# Mutational analysis of a minibinder modelled against a bacillary azoreductase

Target, FMN-dependent NADPH-azoreductase from Bacilli (possibly a single domain): MIFIGFPIFQASIPGSLKNVFDLLPVNAFHDKVIGLVATAGSSKHYLIPEMHLKPILSYMKAHTMQTYVFIEEKDFSNQQIVNDDVVFRLKALAQSTMRTAKVQQQVLEEENNQYDF

Starting minibinder, 76 residues: GSKVKVVDFTPEALDDDDDENTIIFANPPVDDDLDDDVKKRIKKAAKRGESTFSKILKFIMAEDNMPFKYITIRKN

Computed backbone of the complex, before any changes:
């Protein structure tokens, strides 16, 4: 399972992240369960993970979690998370991503074991 | 058991150990040639990213105590 965290810069994902994706094969995330976390300076960028990142990950064959955590300027104090709802959502993301990854691994193992004659 | 392994972001880092959990922190690297305002923005985002992923790691470790690797984007 993979967690991708990124700040939103210039209303998009960081160019350095896009460059890494450009150097990977198209199937680099095949059978990977991916949880997303974005940080931003304002709430107006809430849809950037949905509109800019998820299409790339879907093209690269990832199983990206439907819900992602978005953390904005007001959720930090001294660069530490101070919003308890954000902490709850991070916990929920970690648990749901781990659960989804475990279920997928179990299915893949069962498919490999079905041919016993 | 549990360990943190820092690796470069490569195809091999994604495929090496199927049982390992991976955390990718996609903050741009700081380069001395960048403008001071850009460096400050990157450093602020880095600290926020560290705070965020320390909480994710804590929740992962409390649930299953499994190994993971931490992948960061490094300057070439």
């Amino acid at each position: 399972m993979i967690f991708i965290g990124f700040p939103i810069f210039q209303a998009s994902i960081p160019g350095s992240l896009k460059n890494v994706f450009d150097l990977l094969p198209v199937n680099a995330f095949h059978d990977k369960v991916i949880g997303l976390v974005a940080t931003a300076g304002s709430s107006k960028h809430y849809l950037i993970p949905e509109m800019h990142l998820k299409p790339i990950l879907s093209y690269m064959k990832a199983h990206t979690m439907q819900t992602y955590v978005f953390i904005e300027e007001k959720d930090f104090s001294n660069q530490q998370i101070v919003n308890d709802d954000v902490v709850f959502r991070l916990k929920a993301l970690a648990q749901s991503t781990m659960r989804t990854a475990k279920v997928q691994q179990q299915v893949l193992e069962e498919e490999n074991n079905q041919y016993d004659f | 058991g549990s360990k943190v392994k820092v690796v470069d972001f490569t195809p091999e880092a994604l495929d090496d150990d199927d049982d390992e959990n991976t955390i990718i922190f996609a903050n741009p690297p700081v380069d001395d040639d960048l403008d001071d305002d850009v460096k400050k923005r990157i450093k602020k985002a880095a600290k926020r990213g560290e705070s965020t992923f320390s909480k994710i790691l804590k929740f992962i470790m409390a649930e299953d105590n499994m190994p993971f690797k931490y992948i960061t984007i490094r300057k070439n």

The site centred on the target strand running from I2 to P7, which paired with binder strand 2 through backbone hydrogen bonds. On one side, binder helix 2 lay along target V37, I71, I81 and the helix bearing V87 and L90. On the other, binder strand 3 and the region around helix 1 met target S16, V20 and L24.

All structures were computed, and every effect on binding reflects how a prediction rated the modelled interface, with nothing measured. Each trial was compared with its parent, the best design at that point.

## Helix 2 and the paired strand

Trial 1. The T52I substitution was predicted to enhance affinity greatly, and the variant became the parent. In helix 2, T52 had sat among target V37, I71, I81 and L90, while I52 had V37 and I71 as its main partners. The gain probably came from replacing a hydroxyl, which is costly to bury, with hydrocarbon suited to these nonpolar surroundings.

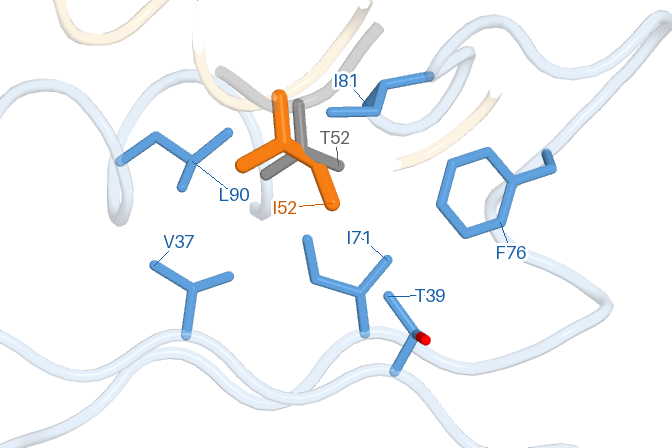
T52I beside target V37, I71, I81 and L90, with the old side chain in gray, the new one in orange and target residues in blue. These views use one predicted model apiece and draw its polar contacts as dashes; the text follows the consensus of the predictions, so the two can differ.

Trial 2. With F25N, modelled binding deteriorated sharply relative to the parent. F25, in strand 2, had covered target G5 and P7, whereas N25 only grazed G5. Glycine leaves room for a partner's nonpolar side chain, and asparagine, polar and a poor strand former, was probably ill suited to supply one.

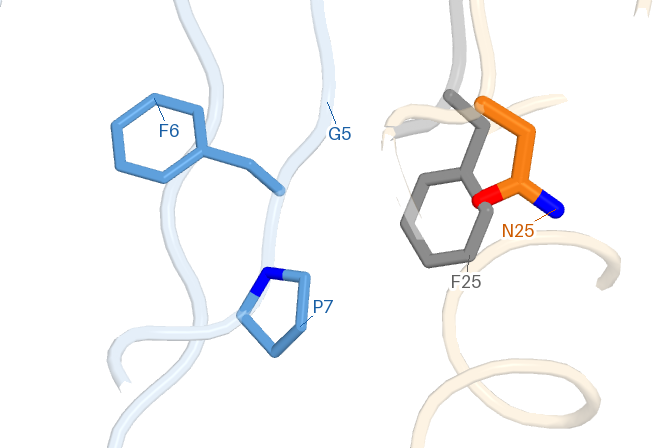
F25N with target G5, F6 and P7.

Trial 3. What D16Y+A26Q produced was weaker predicted binding. The binder's loop residue D16 had only brushed target K32, and Y16 found no stable partner. In strand 2, A26 had touched target L17 and formed a backbone hydrogen bond with G5; Q26 lost both. Disturbed strand pairing is a plausible cause, although the mutations were not separated.

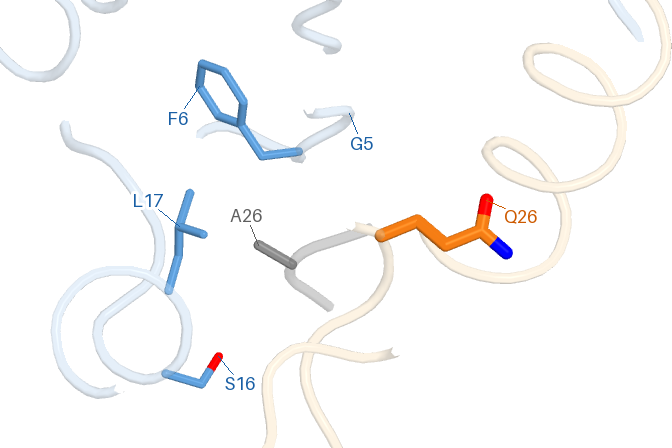
A26Q with target G5, F6, S16 and L17.

## The flanking helices and strand 3

Trial 4. P11I+F59M was much weaker than the parent in the prediction. In helix 1, I11 made firmer contact with target L23 than proline had. In helix 2, F59 had spanned target V87, L90 and K91, and the flexible M59 no longer reached V87. Binder F9 also lost target L23 and L24, so either end of the interface could have been responsible.

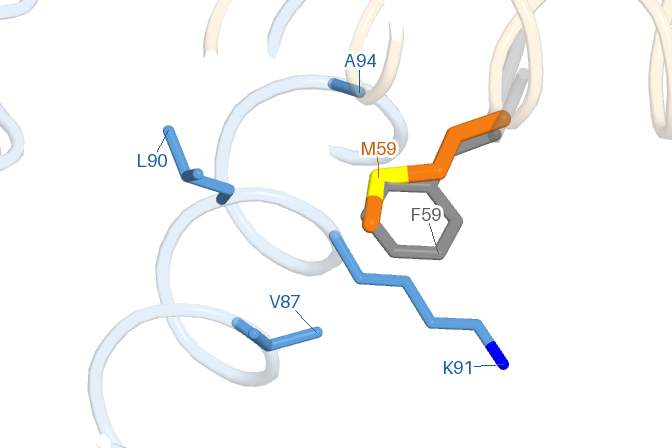
F59M with target V87, L90, K91 and A94.

Trial 5. The I73V substitution enhanced predicted affinity and was carried forward. In strand 3, V73 rested against target S16 and V20 just as I73 had. Valine keeps the branched shape favoured in strands with slightly less bulk, which may have eased the fit, but the contacts did not explain the gain.

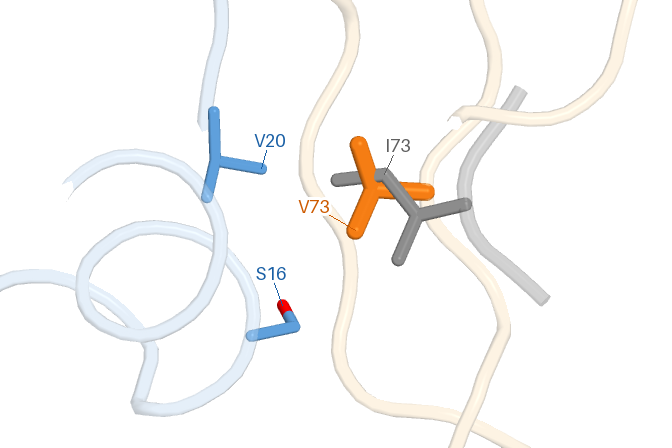
I73V with target S16 and V20.

Trial 6. For I56L, computed binding deteriorated severely. I56, in helix 2, had bridged target F3 and L90, and the leucine variant could not be placed on the target with confidence. Because the two residues are isomers, the result suggests that the position of the branch mattered between the target's strand and helix.

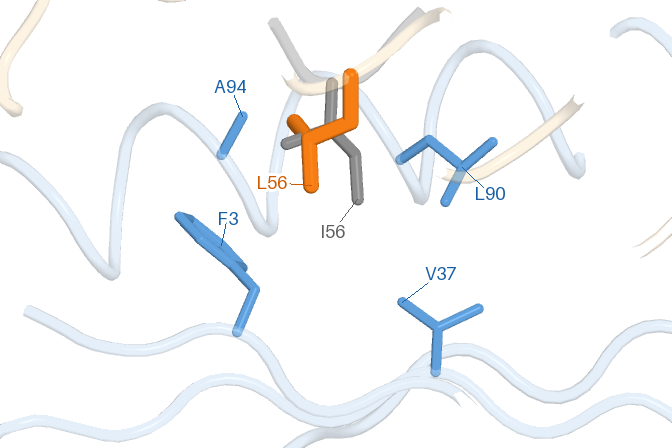
I56L laid onto the parent's pose, with target F3, V37, L90 and A94.

Trial 7. M66K produced much weaker modelled binding. From the loop after helix 2, M66 had contacted target M1 and M98, whereas K66 held no lasting contact. A charged amine probably suited this methionine patch poorly, particularly with target K102 nearby.

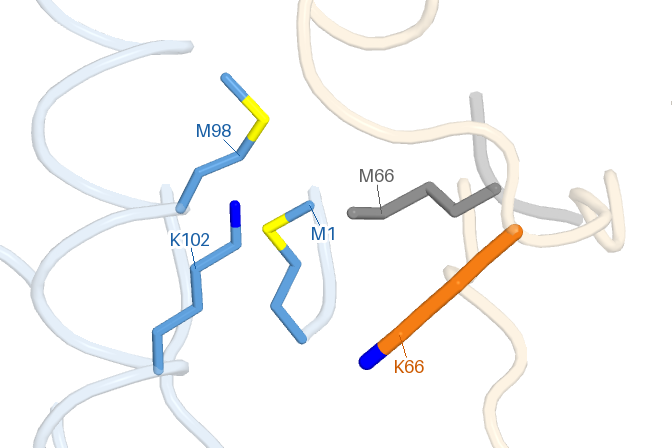
M66K with target M1, M98 and K102.

Trial 8. Against the parent, F59T was predicted to be weaker. T59 kept target K91 and picked up A94 and Q95, but gave up V87 and L90. The small polar side chain apparently could not replace the ring's cover of those aliphatic residues.

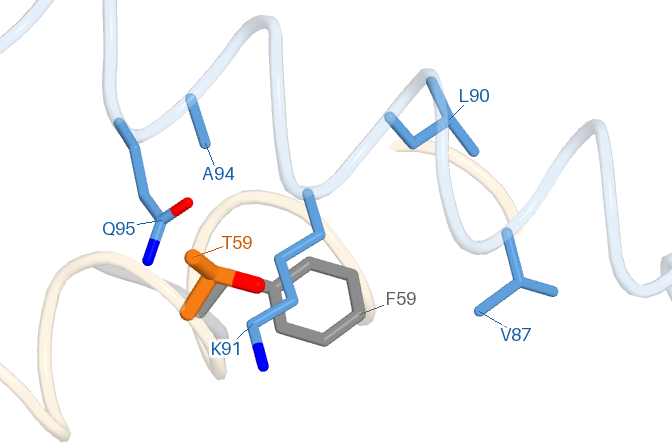
F59T with target V87, L90, K91, A94 and Q95.

## The sheet and its margins

Trial 9. The I23V substitution was predicted to reduce affinity greatly. In strand 2, V23 still touched target F3, as I23 had, but binder V73 lost target S16 and V20. The shorter side chain may have altered how the sheet was seated, though the local contacts offered little explanation.

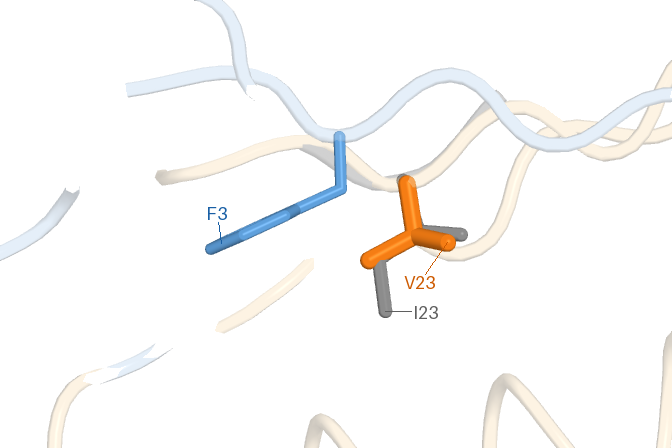
I23V with target F3.

Trial 10. With D15E, predicted binding deteriorated. D15, in helix 1, had been at the fringe of target L24 and P25, and the longer E15 rested against P25. This gave the carboxylate no charged partner, and elsewhere binder I52 lost target L90 and binder V73 lost target V20. Those shifts may have outweighed the added contact.

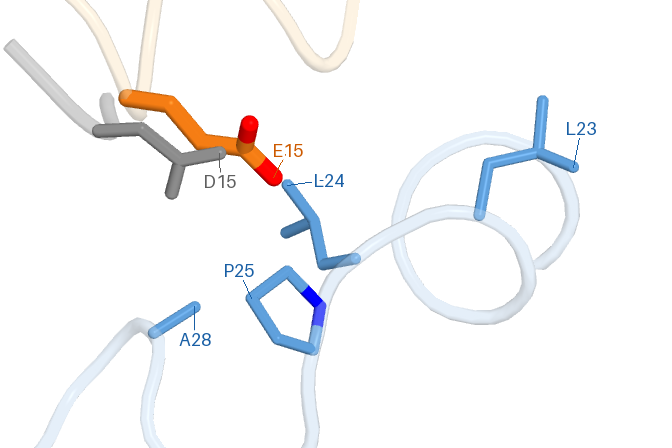
D15E with target L23, L24, P25 and A28.

Trial 11. What F59Y produced was far weaker computed binding. Y59 contacted target L90, K91 and A94 but, like methionine and threonine before it, lost V87. An aromatic ring alone was thus insufficient, perhaps because the added hydroxyl shifted it on this largely nonpolar surface.

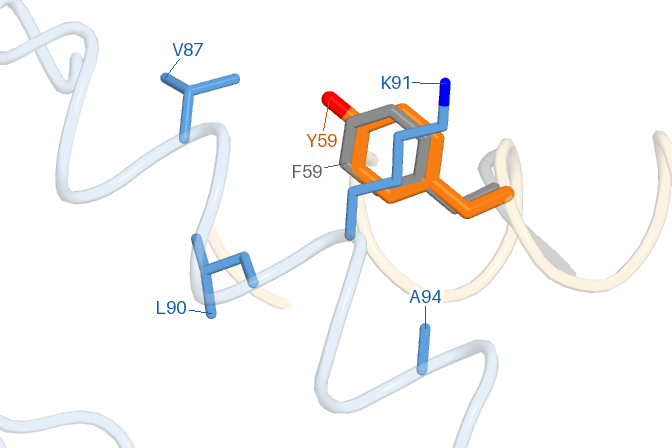
F59Y with target V87, L90, K91 and A94.

Trial 12. A26L came out much weaker than the parent in modelled binding. L26 kept the backbone bond to target G5 and the contact with L17, and also reached S16. However, neighbouring binder N27 lost its hydrogen bond to S16. Together with the earlier glutamine variant, this suggested little room for a larger side chain.

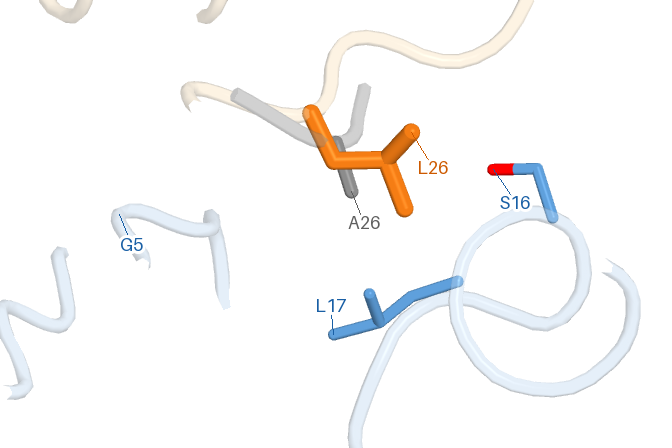
A26L with target G5, S16 and L17.

Trial 13. The I23A+K44R pair was predicted to reduce affinity greatly, and no reliable placement of the binder emerged. In the parent, I23 had touched target F3, while K44 in helix 2 had formed a salt bridge with target E73 and lain against Q79. The earlier valine result made further shortening at position 23 the likelier cause, though this trial could not establish it.

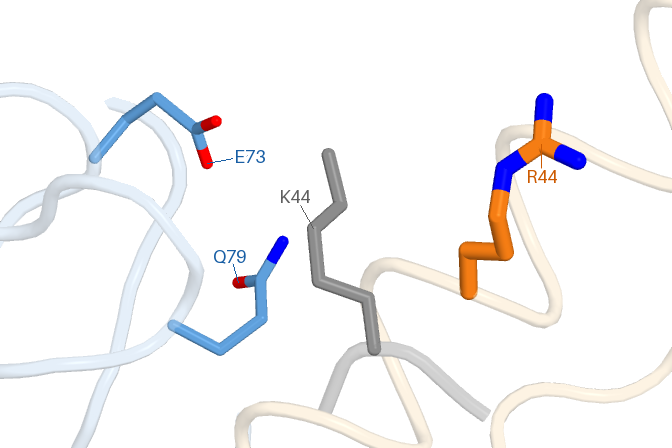
K44R laid onto the parent's pose, with target E73 and Q79.

Trial 14. For L14F+A45I, computed binding deteriorated. In helix 1, F14 added target I2, A28 and F29 to leucine's contact with L24. In helix 2, I45 added target F9 to alanine's contact with P7, while binder P28 lost target P14. Either enlargement may have crowded the interface despite the extra nonpolar contact.

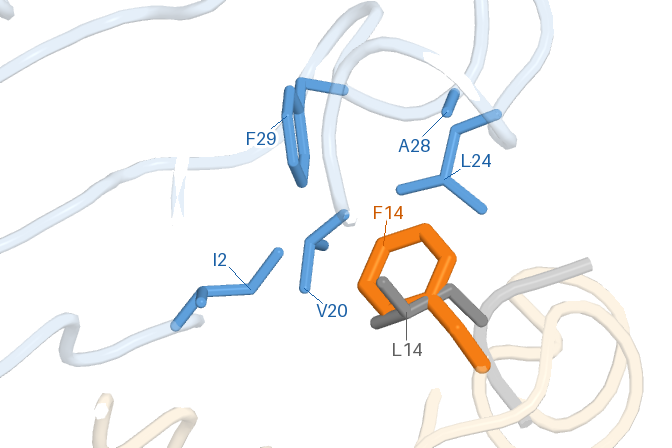
L14F with target I2, V20, L24, A28 and F29.

## Strand 2 and its neighbours

Trial 15. N21E+F25L produced much weaker predicted binding. In the loop before strand 2, E21 preserved asparagine's contact and hydrogen bond with target M1. L25 made only glancing contact with target G5, which F25 had covered, and binder I52 and F53 lost target L90 and F3, respectively. A poorer fit at position 25 is possible, but the new charge could also have contributed.

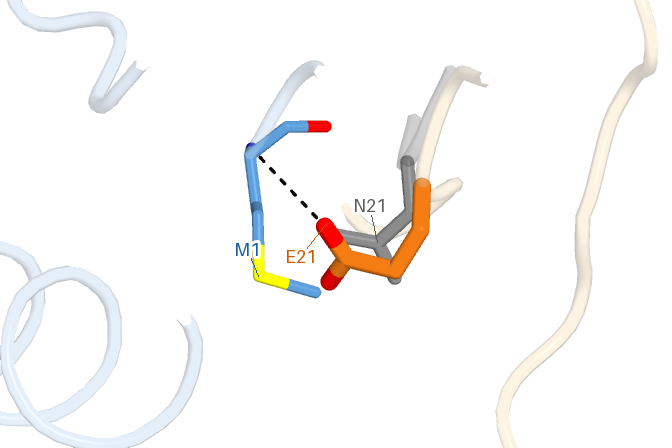
N21E with target M1.

Trial 16. V6E+N27T was predicted to be stronger than the parent, and both mutations were carried forward. Position 6, in strand 1, had no persistent target contact with either residue. In strand 2, T27 retained the backbone hydrogen bond to target S16 and added contact with P7, while binder N76 gained a bond to the S16 backbone. Threonine's methyl group and preference for strands offer an explanation, but neither mutation was tested alone.

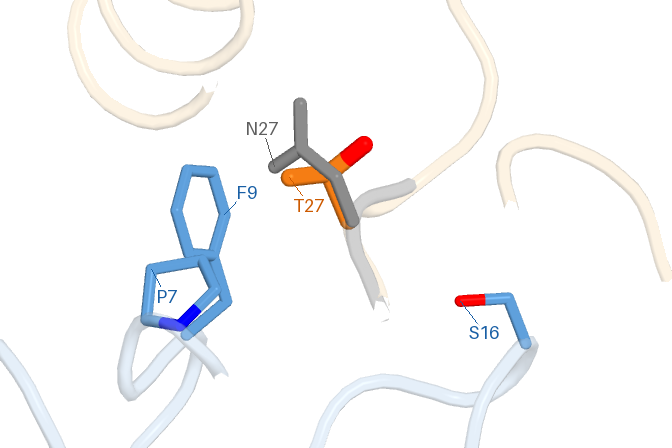
N27T with target P7, F9 and S16.

Trial 17. The A26S+T27Y pair greatly reduced predicted affinity and left the binder's position uncertain. In the parent, A26 had engaged target G5 and L17, and T27 had engaged P7 and S16. A hydroxyl beside L17, a bulky ring beside P7, or both may have disrupted this end of the strand.

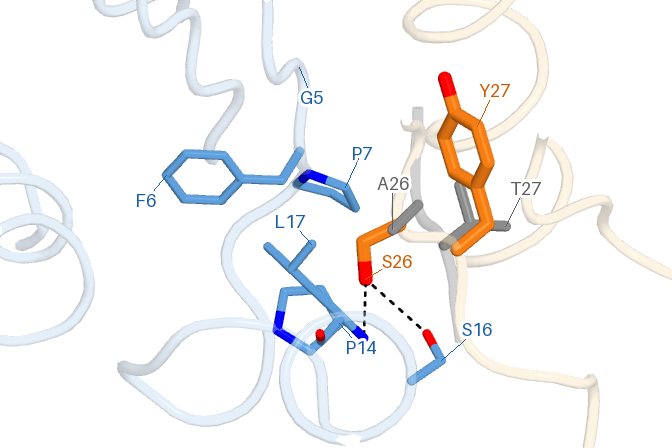
A26S+T27Y with target G5, F6, P7, P14, S16 and L17.

Trial 18. With F25V+K44R, modelled binding persisted essentially unchanged, and the parent was kept. V25 had little contact with target G5, and R44 kept target Q79 but lost lysine's salt bridge to E73. Meanwhile, binder I23 and F53 gained contact with target F3, and F53 with V37. This repacking, with valine's greater strand preference than asparagine or leucine, may explain why the ring was dispensable here.

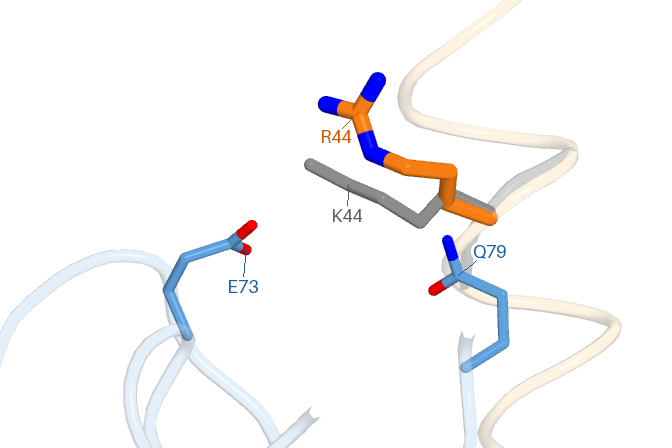
K44R with target E73 and Q79.

## The middle of helix 2

Trial 19. F53M+K55R left predicted binding about the same and was not carried forward. M53 added target F3 to phenylalanine's contact with G5, whereas R55 drew back from target I81 and V87, against which K55 had lain. The binder's D19 also lost its salt bridge to target K32. Gains and losses may have cancelled.

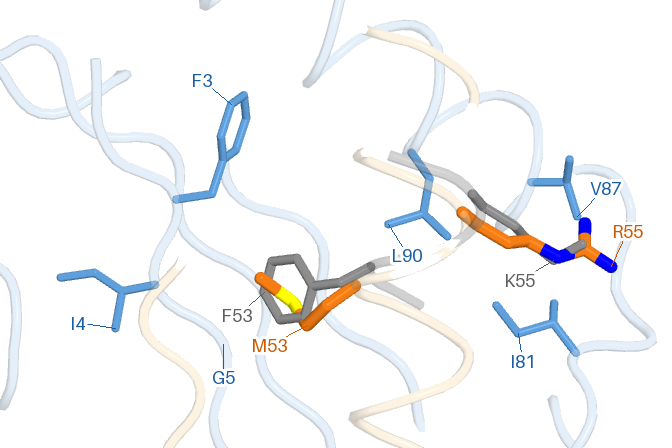
F53M+K55R with target F3, I4, G5, I81, V87 and L90.

## The resulting interface

The best design carried V6E+N27T+T52I+I73V. It had a confidently modelled interface and was predicted to bind far better than the starting design.

Final sequence: GSKVKEVDFTPEALDDDDDENTIIFATPPVDDDLDDDVKKRIKKAAKRGESIFSKILKFIMAEDNMPFKYITVRKN

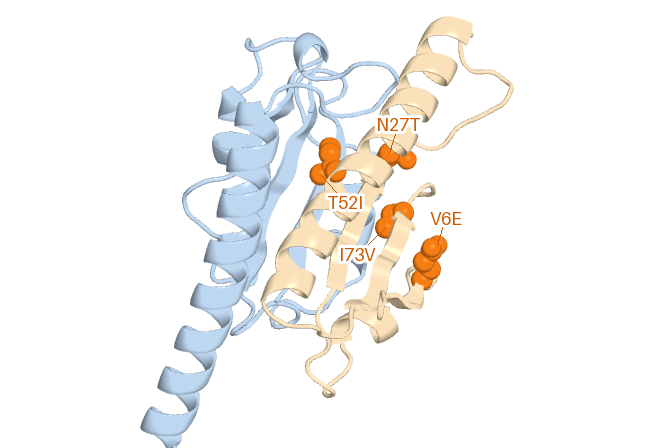
The final complex, with the target in pale blue, the binder in pale orange and side chains that differ from the start as orange spheres.

The predictions favoured a binder that paired with the target's exposed strand, using the backbones of binder T22, I24 and A26 against target M1, F3 and G5. Along this strand they favoured full-length isoleucine at position 23, a small alanine at 26 and, as part of a double mutation, threonine at 27. Position 25 accepted phenylalanine or, alongside K44R, valine.

Beside the strand, the models favoured closely fitted nonpolar side chains: binder I52 against target V37, I71 and L90, I56 between target F3 and L90, F59 across target V87, L90 and K91, and M66 against target M1 and M98. On the opposite flank, valine was preferred to isoleucine at 73. Salt bridges from binder D19, K44, R48, E63 and D64 lined the rim, although those from D19 and K44 were each lost in a variant with similar predicted binding.

The predictions argued against polar side chains at binder positions 25, 52, 59 and 66, extra bulk at 26, shortening at 23 and leucine at 56. Added contact alone did not improve modelled binding, and the shape of each side chain appeared to matter as much as its hydrophobicity.